User: The target is an exosome protein from Euryarchaeota: MIKRIEIESFCQATEDEKKILEALKNLTEKEFQKKTVHGHYGNPIKIYRTEITKTREINDFLKIFDKIDKASLRDIERRIDEKGKLYLRLNKQSLYRGNFVLDDSGDVHIVIKMVSYPLKKEKVIEDAKKILGY

The starting nanobody, numbered sequentially along its chain, is: QVQLAESGGGLVQPGGSLRLSCSASGGVSEILLMGWYRQAPGKQRELVASIFSSLSGRTNYADSVKGRFTISRDNVEKRVYLEMNNLKPEDTAVYYCNAKTETDEYWGQGTQVTVSS

This is the structural model for those sequences.
Amino acid sequence: MIKRIEIESFCQATEDEKKILEALKNLTEKEFQKKTVHGHYGNPIKIYRTEITKTREINDFLKIFDKIDKASLRDIERRIDEKGKLYLRLNKQSLYRGNFVLDDSGDVHIVIKMVSYPLKKEKVIEDAKKILGY
Amino acid sequence: QVQLAESGGGLVQPGGSLRLSCSASGGVSEILLMGWYRQAPGKQRELVASIFSSLSGRTNYADSVKGRFTISRDNVEKRVYLEMNNLKPEDTAVYYCNAKTETDEYWGQGTQVTVSS
């Protein structure tokens, strides 16, 4: 069972904020909260984050997995931690073009919190495989 | 209102290792970026390493410590660690924990690291 989905992306001072927001709209219709922190040299860093907790919205979001290459998902168990969180990263440039490409250096972060009772990584891996259409 | 507490400093021989820890309390939900700074006598305070509290946990390092130091954080709590390996006399300084919110910056009281034969 999925408890929540968290999505986050950075916008560095040198990046085009409008393109990042367009990329995020290709991923979800949820509104993102923006926070700005200033780095050591005073450079602004914008952090866009949203959280999906409603069952209908979670189910709608999971449809993106139909658009992700199944071969890139073969290592799913390596992306799940002991607390039942599944970590995915998407290529931001590809997302701007409407493509969902997993990228270990990608700057669009997705965390899917899954629950089982009791919480066991093996059960969480099973559930993740079902969600991803293994 | 954020309070930072450092620990783990000490005296170590060249080539040795130390692990610094910093815990944050108070308005911890507002913290976006944490890090370590150091100041040697007669020098300006300099960034050593930083890590975002965000999902990504992006890190930054000073060139002088890359490959030797590793910053990390507790995924659940606003706590950061600095693993310092292959320590050199030039690393001798007071090390300060730092936390930044959107509007404010907070400092710990510092912990001494001395690298000497």
């Amino acid at each position: 069972m999925i408890k929540r989905i968290e999505i986050e992306s950075f916008c560095q001072a040198t990046e085009d904020e409008k393109k990042i927001l367009e990329a995020l709209k290709n991923l979800t219709e949820k509104e993102f909260q923006k926070k700005t922190v200033h780095g050591h040299y005073g450079n602004p860093i914008k952090i866009y984050r949203t959280e999906i907790t409603k069952t209908r919205e979670i189910n709608d979001f999971l449809k993106i997995f139909d658009k992700i290459d199944k071969a890139s998902l073969r290592d799913i168990e390596r992306r799940i931690d002991e607390k039942g969180k599944l970590y995915l990263r998407l290529n931001k440039q590809s997302l701007y073009r409407g493509n969902f490409v997993l990228d270990d250096s990608g700057d669009v972060h997705i965390v899917i919190k899954m629950v089982s009772y009791p919480l066991k990584k093996e059960k969480v891996i099973e559930d993740a495989k079902k969600i991803l259409g293994y | 209102q954020v309070q930072l507490a450092e620990s783990g400093g000490g005296l170590v021989q060249p080539g040795g290792s130390l692990r610094l820890s910093c815990s944050a309390s108070g308005g911890v939900s507002e913290i976006l970026l944490m890090g370590w700074y150091r100041q040697a006598p007669g020098k300006q305070r300099e960034l050593v390493a930083s890590i975002f509290s965000s999902l990504s946990g992006r890190t930054n390092y000073a060139d002088s410590v890359k490959g030797r130091f590793t910053i990390s954080r507790d995924n659940v709590e606003k706590r950061v660690y600095l693993e310092m390996n292959n320590l050199k006399p030039e690393d001798t300084a007071v090390y300060y924990c730092n936390a930044k919110t959107e509007t404010d910056e907070y400092w710990g009281q510092g912990t001494q690291v001395t690298v000497s034969s």

Reply: All structures and binding effects discussed here are computed, not measured.

User: Binder L33, in CDR1, rests against target V37. What does L33H do?

Reply: Computed binding goes down sharply. Histidine still meets V37, and binder K100 gains a hydrogen bond to the backbone of target H38, so the contacts don't explain the drop. A polar ring may suit valine less well than leucine does.

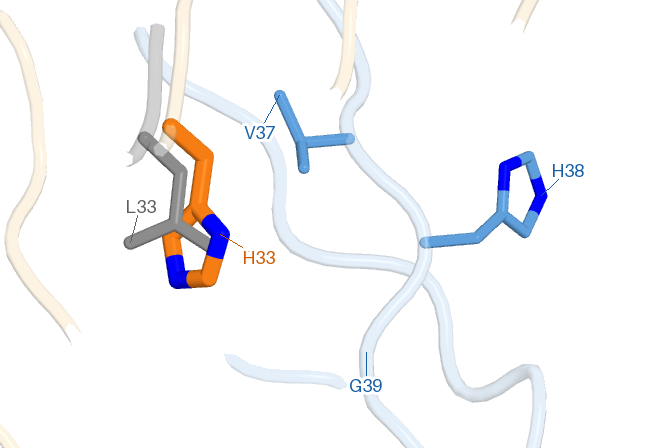
L33H near target V37, H38 and G39, with the old side chain gray, the new one orange and target residues blue. Dashes in these pictures mark polar contacts in a single prediction; the text goes by what most predictions agree on, which may be fewer bonds.

User: What about L33I with E102Y? Binder E102, in CDR3, lies against target K35 and hydrogen-bonds to the backbone of target T36.

Reply: The pair is strongly disfavored by the calculation. The binder has no reliable placement, and neither replacement can be blamed individually.

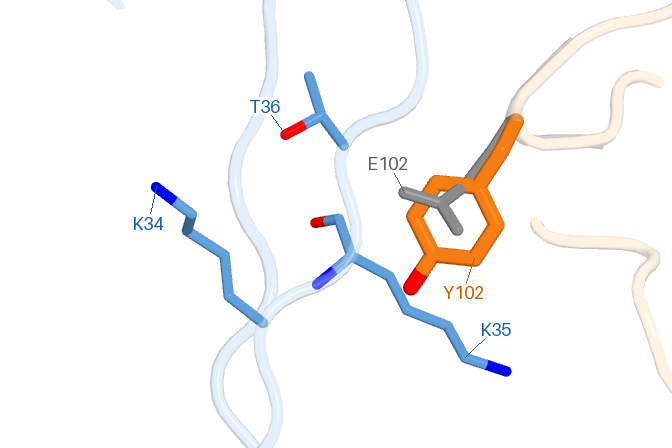
E102Y overlaid on the parent's pose, beside target K34, K35 and T36.

User: In CDR2, binder R58 leans on target F10. How does R58I fare?

Reply: It is a poorer predicted binder. Isoleucine keeps the F10 contact, so the loss may lie in arginine's reach or positive charge, with acidic target D107 nearby.

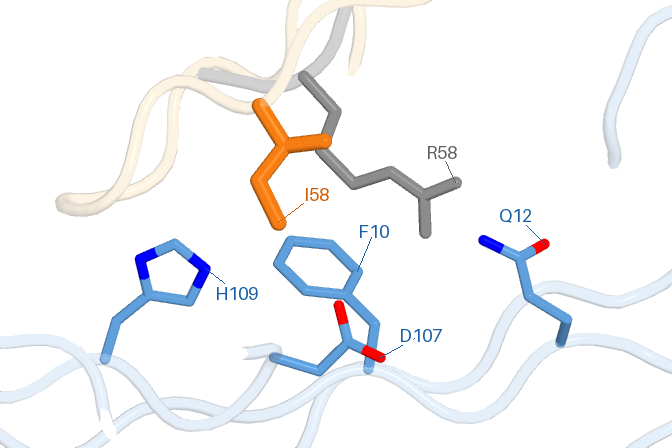
R58I with target F10, Q12, D107 and H109.

User: Suppose R58S and E102N go in together, changing the binder's partners for target F10 and K35.

Reply: That is predicted to impair binding severely, and the pose becomes uncertain. Both positions lose length and charge, and either could matter.

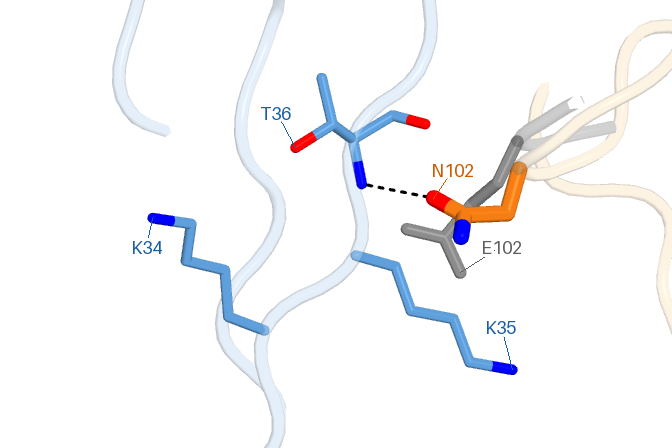
E102N beside target K34, K35 and T36.

User: Binder S54, in CDR2, hydrogen-bonds to target E8 and touches target F10. What if E102N is paired with S54G?

Reply: Computed binding goes down. N102 keeps glutamate's contacts and binder L55 picks up target I7, but G54 only grazes E8. The cost could come from the missing hydroxyl or from losing negative charge beside target K35.

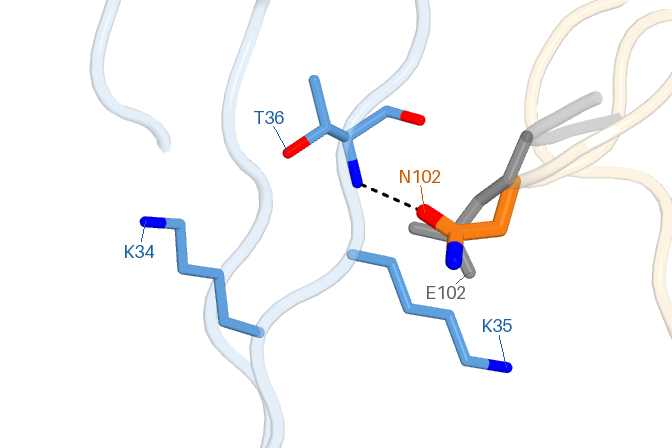
E102N and target residues K34, K35 and T36.

User: Binder F52, in CDR2, sits against target F10, I45 and I47. What happens with F52S?

Reply: It is a far poorer predicted binder, with no dependable pose. Serine is probably too small and polar to cover this hydrophobic patch on the target's strands.

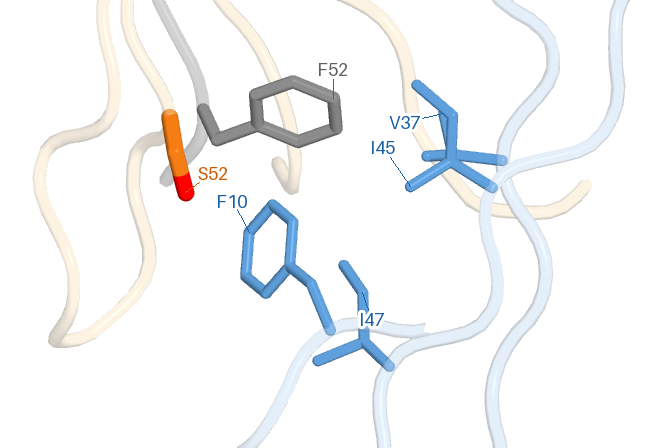
F52S facing target F10, V37, I45 and I47.

User: And S54N, replacing the serine that meets target E8 and F10?

Reply: Computed binding is essentially unchanged, so the parent sequence stays. Asparagine keeps both partners and the hydrogen bond. Binder S56 loses its backbone bond to E8 while binder E102 settles against target T36, changes that may offset each other.

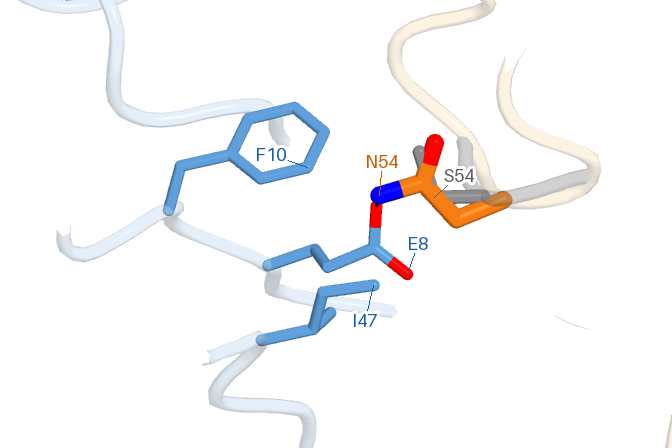
S54N with target E8, F10 and I47.

User: How about F52D with E102H, at the contacts with the target's hydrophobic patch and K35?

Reply: They are predicted to diminish binding greatly, and no pose can be trusted. Burying a carboxylate against hydrophobic residues is probably costly, though E102H may contribute.

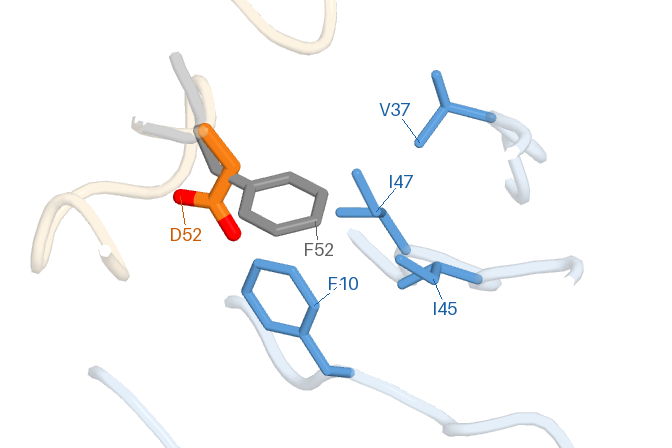
F52D overlaid on the parent's pose, near target F10, V37, I45 and I47.

User: F52W puts a larger ring where phenylalanine meets target F10, I45 and I47. What follows?

Reply: The calculation disfavors it. Tryptophan keeps those partners and also reaches target V37, so the contacts alone don't account for this. Its bulk may fit the patch awkwardly.

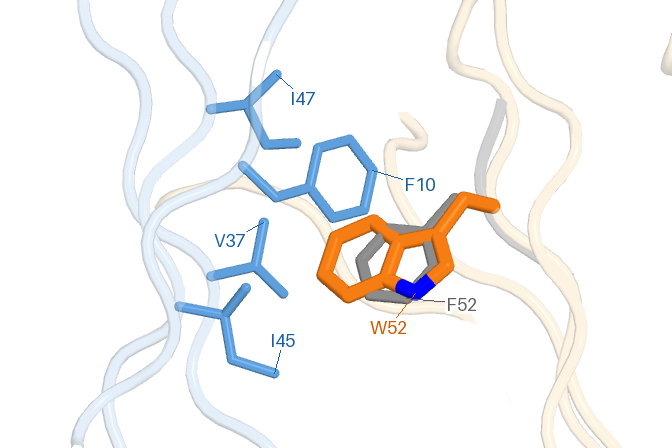
F52W among target F10, V37, I45 and I47.

User: What do L33K and E102Q do, at the residues touching target V37 and K35?

Reply: Computed binding falls steeply, leaving the binder's position unresolved. A charge beside valine and a lost charge beside lysine are both plausible causes.

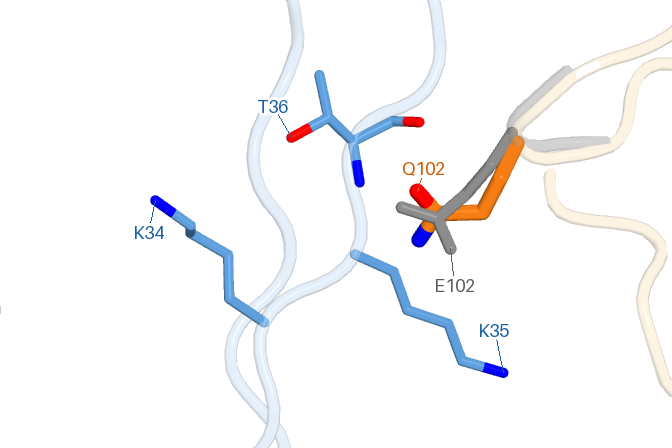
E102Q overlaid on the parent's pose, beside target K34, K35 and T36.

User: Binder S56, in CDR2, touches target H109 and forms a backbone hydrogen bond with target E8. What if S56G accompanies F52L at the hydrophobic patch?

Reply: Predicted binding stays about level, and neither is kept. L52 holds target F10 and I45, while binder L32 takes over I47, which may compensate for the smaller side chain. G56 only brushes H109, and both it and binder S54 lose their bonds to E8.

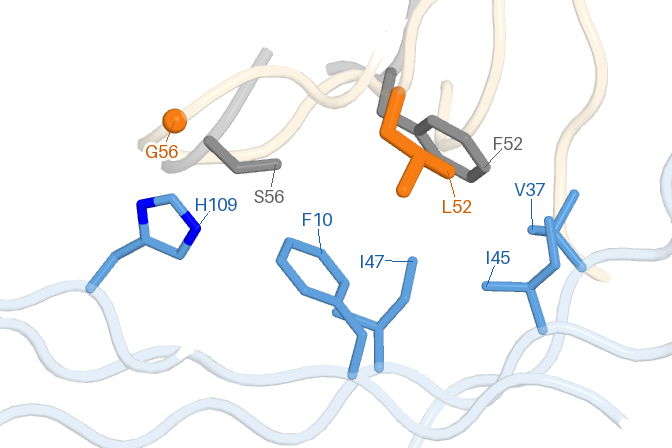
F52L and S56G with target F10, V37, I45, I47 and H109.

User: Binder L55, in CDR2, contacts target E6, E8 and V111, with a backbone hydrogen bond to E8. How does L55T do alongside S54G, which removes serine's bond to E8?

Reply: This variant is a better predicted binder and becomes the parent sequence. T55 keeps leucine's contacts and adds hydrogen bonds to target E6 and R49. G54 hardly meets E8, but binder S56 gains a bond to it, and binder L32 reaches target I47. Smaller residues may let the loop seat better, though neither replacement is isolated.

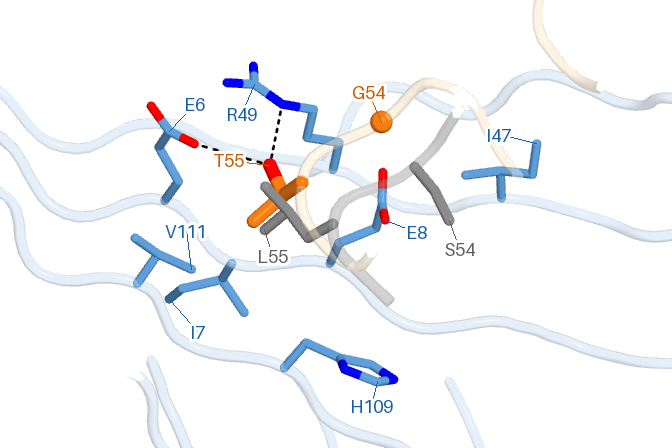
L55T and S54G near target E6, E8, I47, R49 and V111.

User: Binder V28, in CDR1, has no lasting target contact. What about V28T with T55V, at the threonine now bonded to target E6, E8 and R49?

Reply: The pair is predicted to boost binding, and both carry forward. T28 also lacks a steady partner. V55 gives up the hydrogen bonds but stays against target E6 and V111. Elsewhere, binder E30 forms a salt bridge with target K35, binder S53 bonds to target R49, and binder K100 touches target G39. Threonine's hydroxyl seems dispensable at 55, but the credit can't be divided.

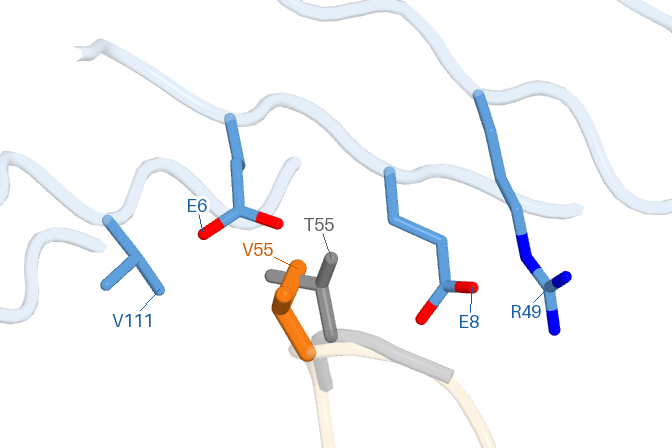
T55V with target E6, E8, R49 and V111.

User: Binder R58 now contacts target F10 and forms a salt bridge with D107, while binder E102 lies along target K35 and T36. What do R58N and E102L give?

Reply: A much poorer predicted binder, with no clear docking position. Asparagine can't form that salt bridge, and leucine removes the charge near K35, so either may be responsible.

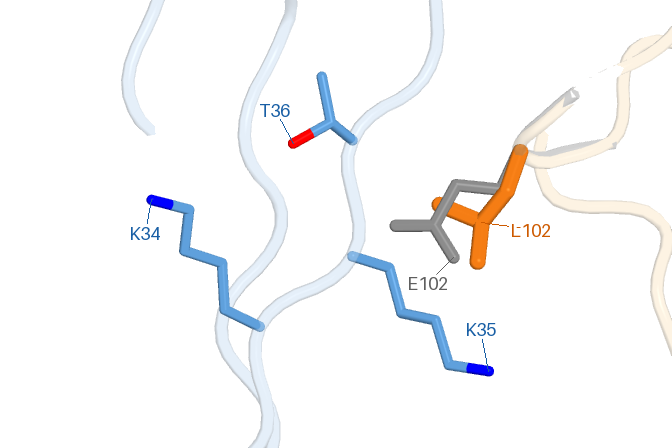
E102L overlaid on the parent's pose, beside target K34, K35 and T36.

User: And R58K alone, at that same contact with target F10 and D107?

Reply: It is favored by the calculation and joins the parent sequence. Lysine preserves the F10 contact and the salt bridge, consistent with a preference for a long, positive side chain. The contacts don't show why it surpasses arginine.

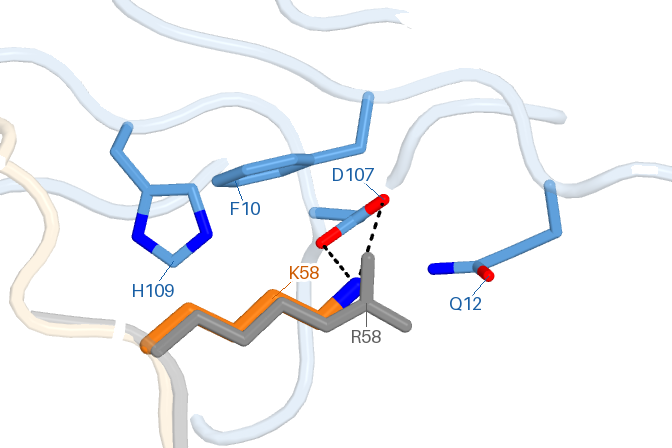
R58K near target F10, Q12, D107 and H109.

User: Binder L33 still touches target V37. What does L33Y do?

Reply: It is predicted to impair binding. Tyrosine finds no consistent partner. Binder F52 reaches V37 and binder K100 bonds to target H38's backbone, but K100 loses target G39 and binder L32 loses target I47. The ring probably fits poorly in leucine's place.

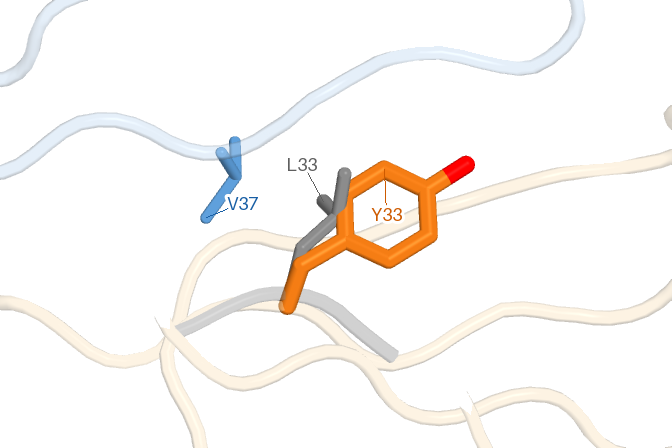
L33Y beside target V37.

User: Binder S56 bonds to target E8 and touches F10 and H109, while binder K58 meets target F10 and D107. What about S56M with K58H?

Reply: Computed binding goes down a long way. M56 lies against target Y87, R89, H109 and V111 without bonding to E8, and H58 keeps F10 but lacks the salt bridge. Binder L32 also loses target I47. The new packing apparently can't repay these losses, whichever replacement matters more.

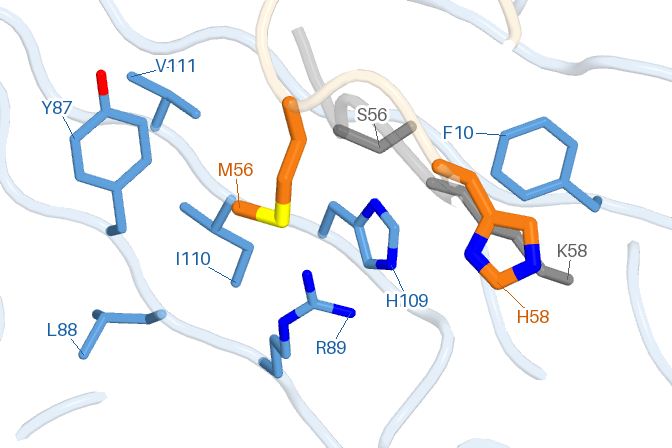
S56M and K58H with target F10, Y87, R89, H109 and V111.

User: In CDR2, binder G54 skims target E8 and R49, and binder G57 has no regular contact. How do G54D and G57R fare?

Reply: They are disfavored by the calculation. D54 just reaches target K85 and Y87, and R57 rests on Y87. Despite gains at target E8 and H40, binder L33 leaves target V37 and binder K100 leaves target H38 and G39, suggesting the binder shifts to a less favorable position.

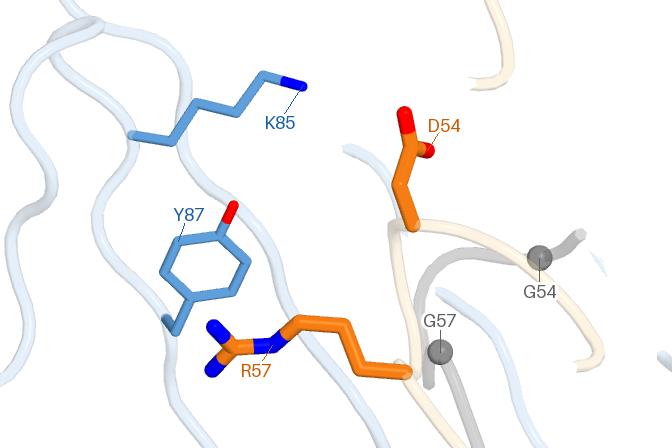
G54D and G57R near target K85 and Y87, with the old binder overlaid on the new pose.

User: Which design is best overall?

Reply: The one carrying V28T, S54G, L55V and R58K. It is a far better predicted binder than the start, with a confidently modelled interface: QVQLAESGGGLVQPGGSLRLSCSASGGTSEILLMGWYRQAPGKQRELVASIFSGVSGKTNYADSVKGRFTISRDNVEKRVYLEMNNLKPEDTAVYYCNAKTETDEYWGQGTQVTVSS

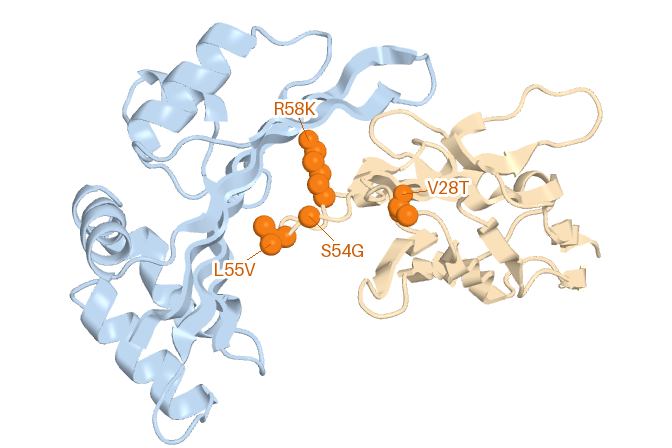
The final complex, with the target pale blue, the binder pale orange and side chains that differ from the start as orange spheres.

User: What does this target want from a binder?

Reply: The predictions favor hydrophobic cover for its strands: phenylalanine at binder 52 against target F10, I45 and I47, and leucines at 32 and 33 against target V37. In CDR2, they favor a compact loop, with G54, V55 against target E6 and V111, and serines at 53 and 56 bonding to target R49 and E8.

Charged residues surround that core. Binder 58 does best as lysine, paired with target D107. Binder E30 pairs with target K35 and R49, K100 lies along target V37 to G39, and framework Y37 meets target H40. Binder E102, beside target K35 and T36, is worth keeping: every variant replacing it is a poorer predicted binder, though each carries another change.

The predictions argue against rings at 33, small polar or oversized residues at 52, and losing the positive charge at 58. Extra contacts alone don't ensure better computed binding.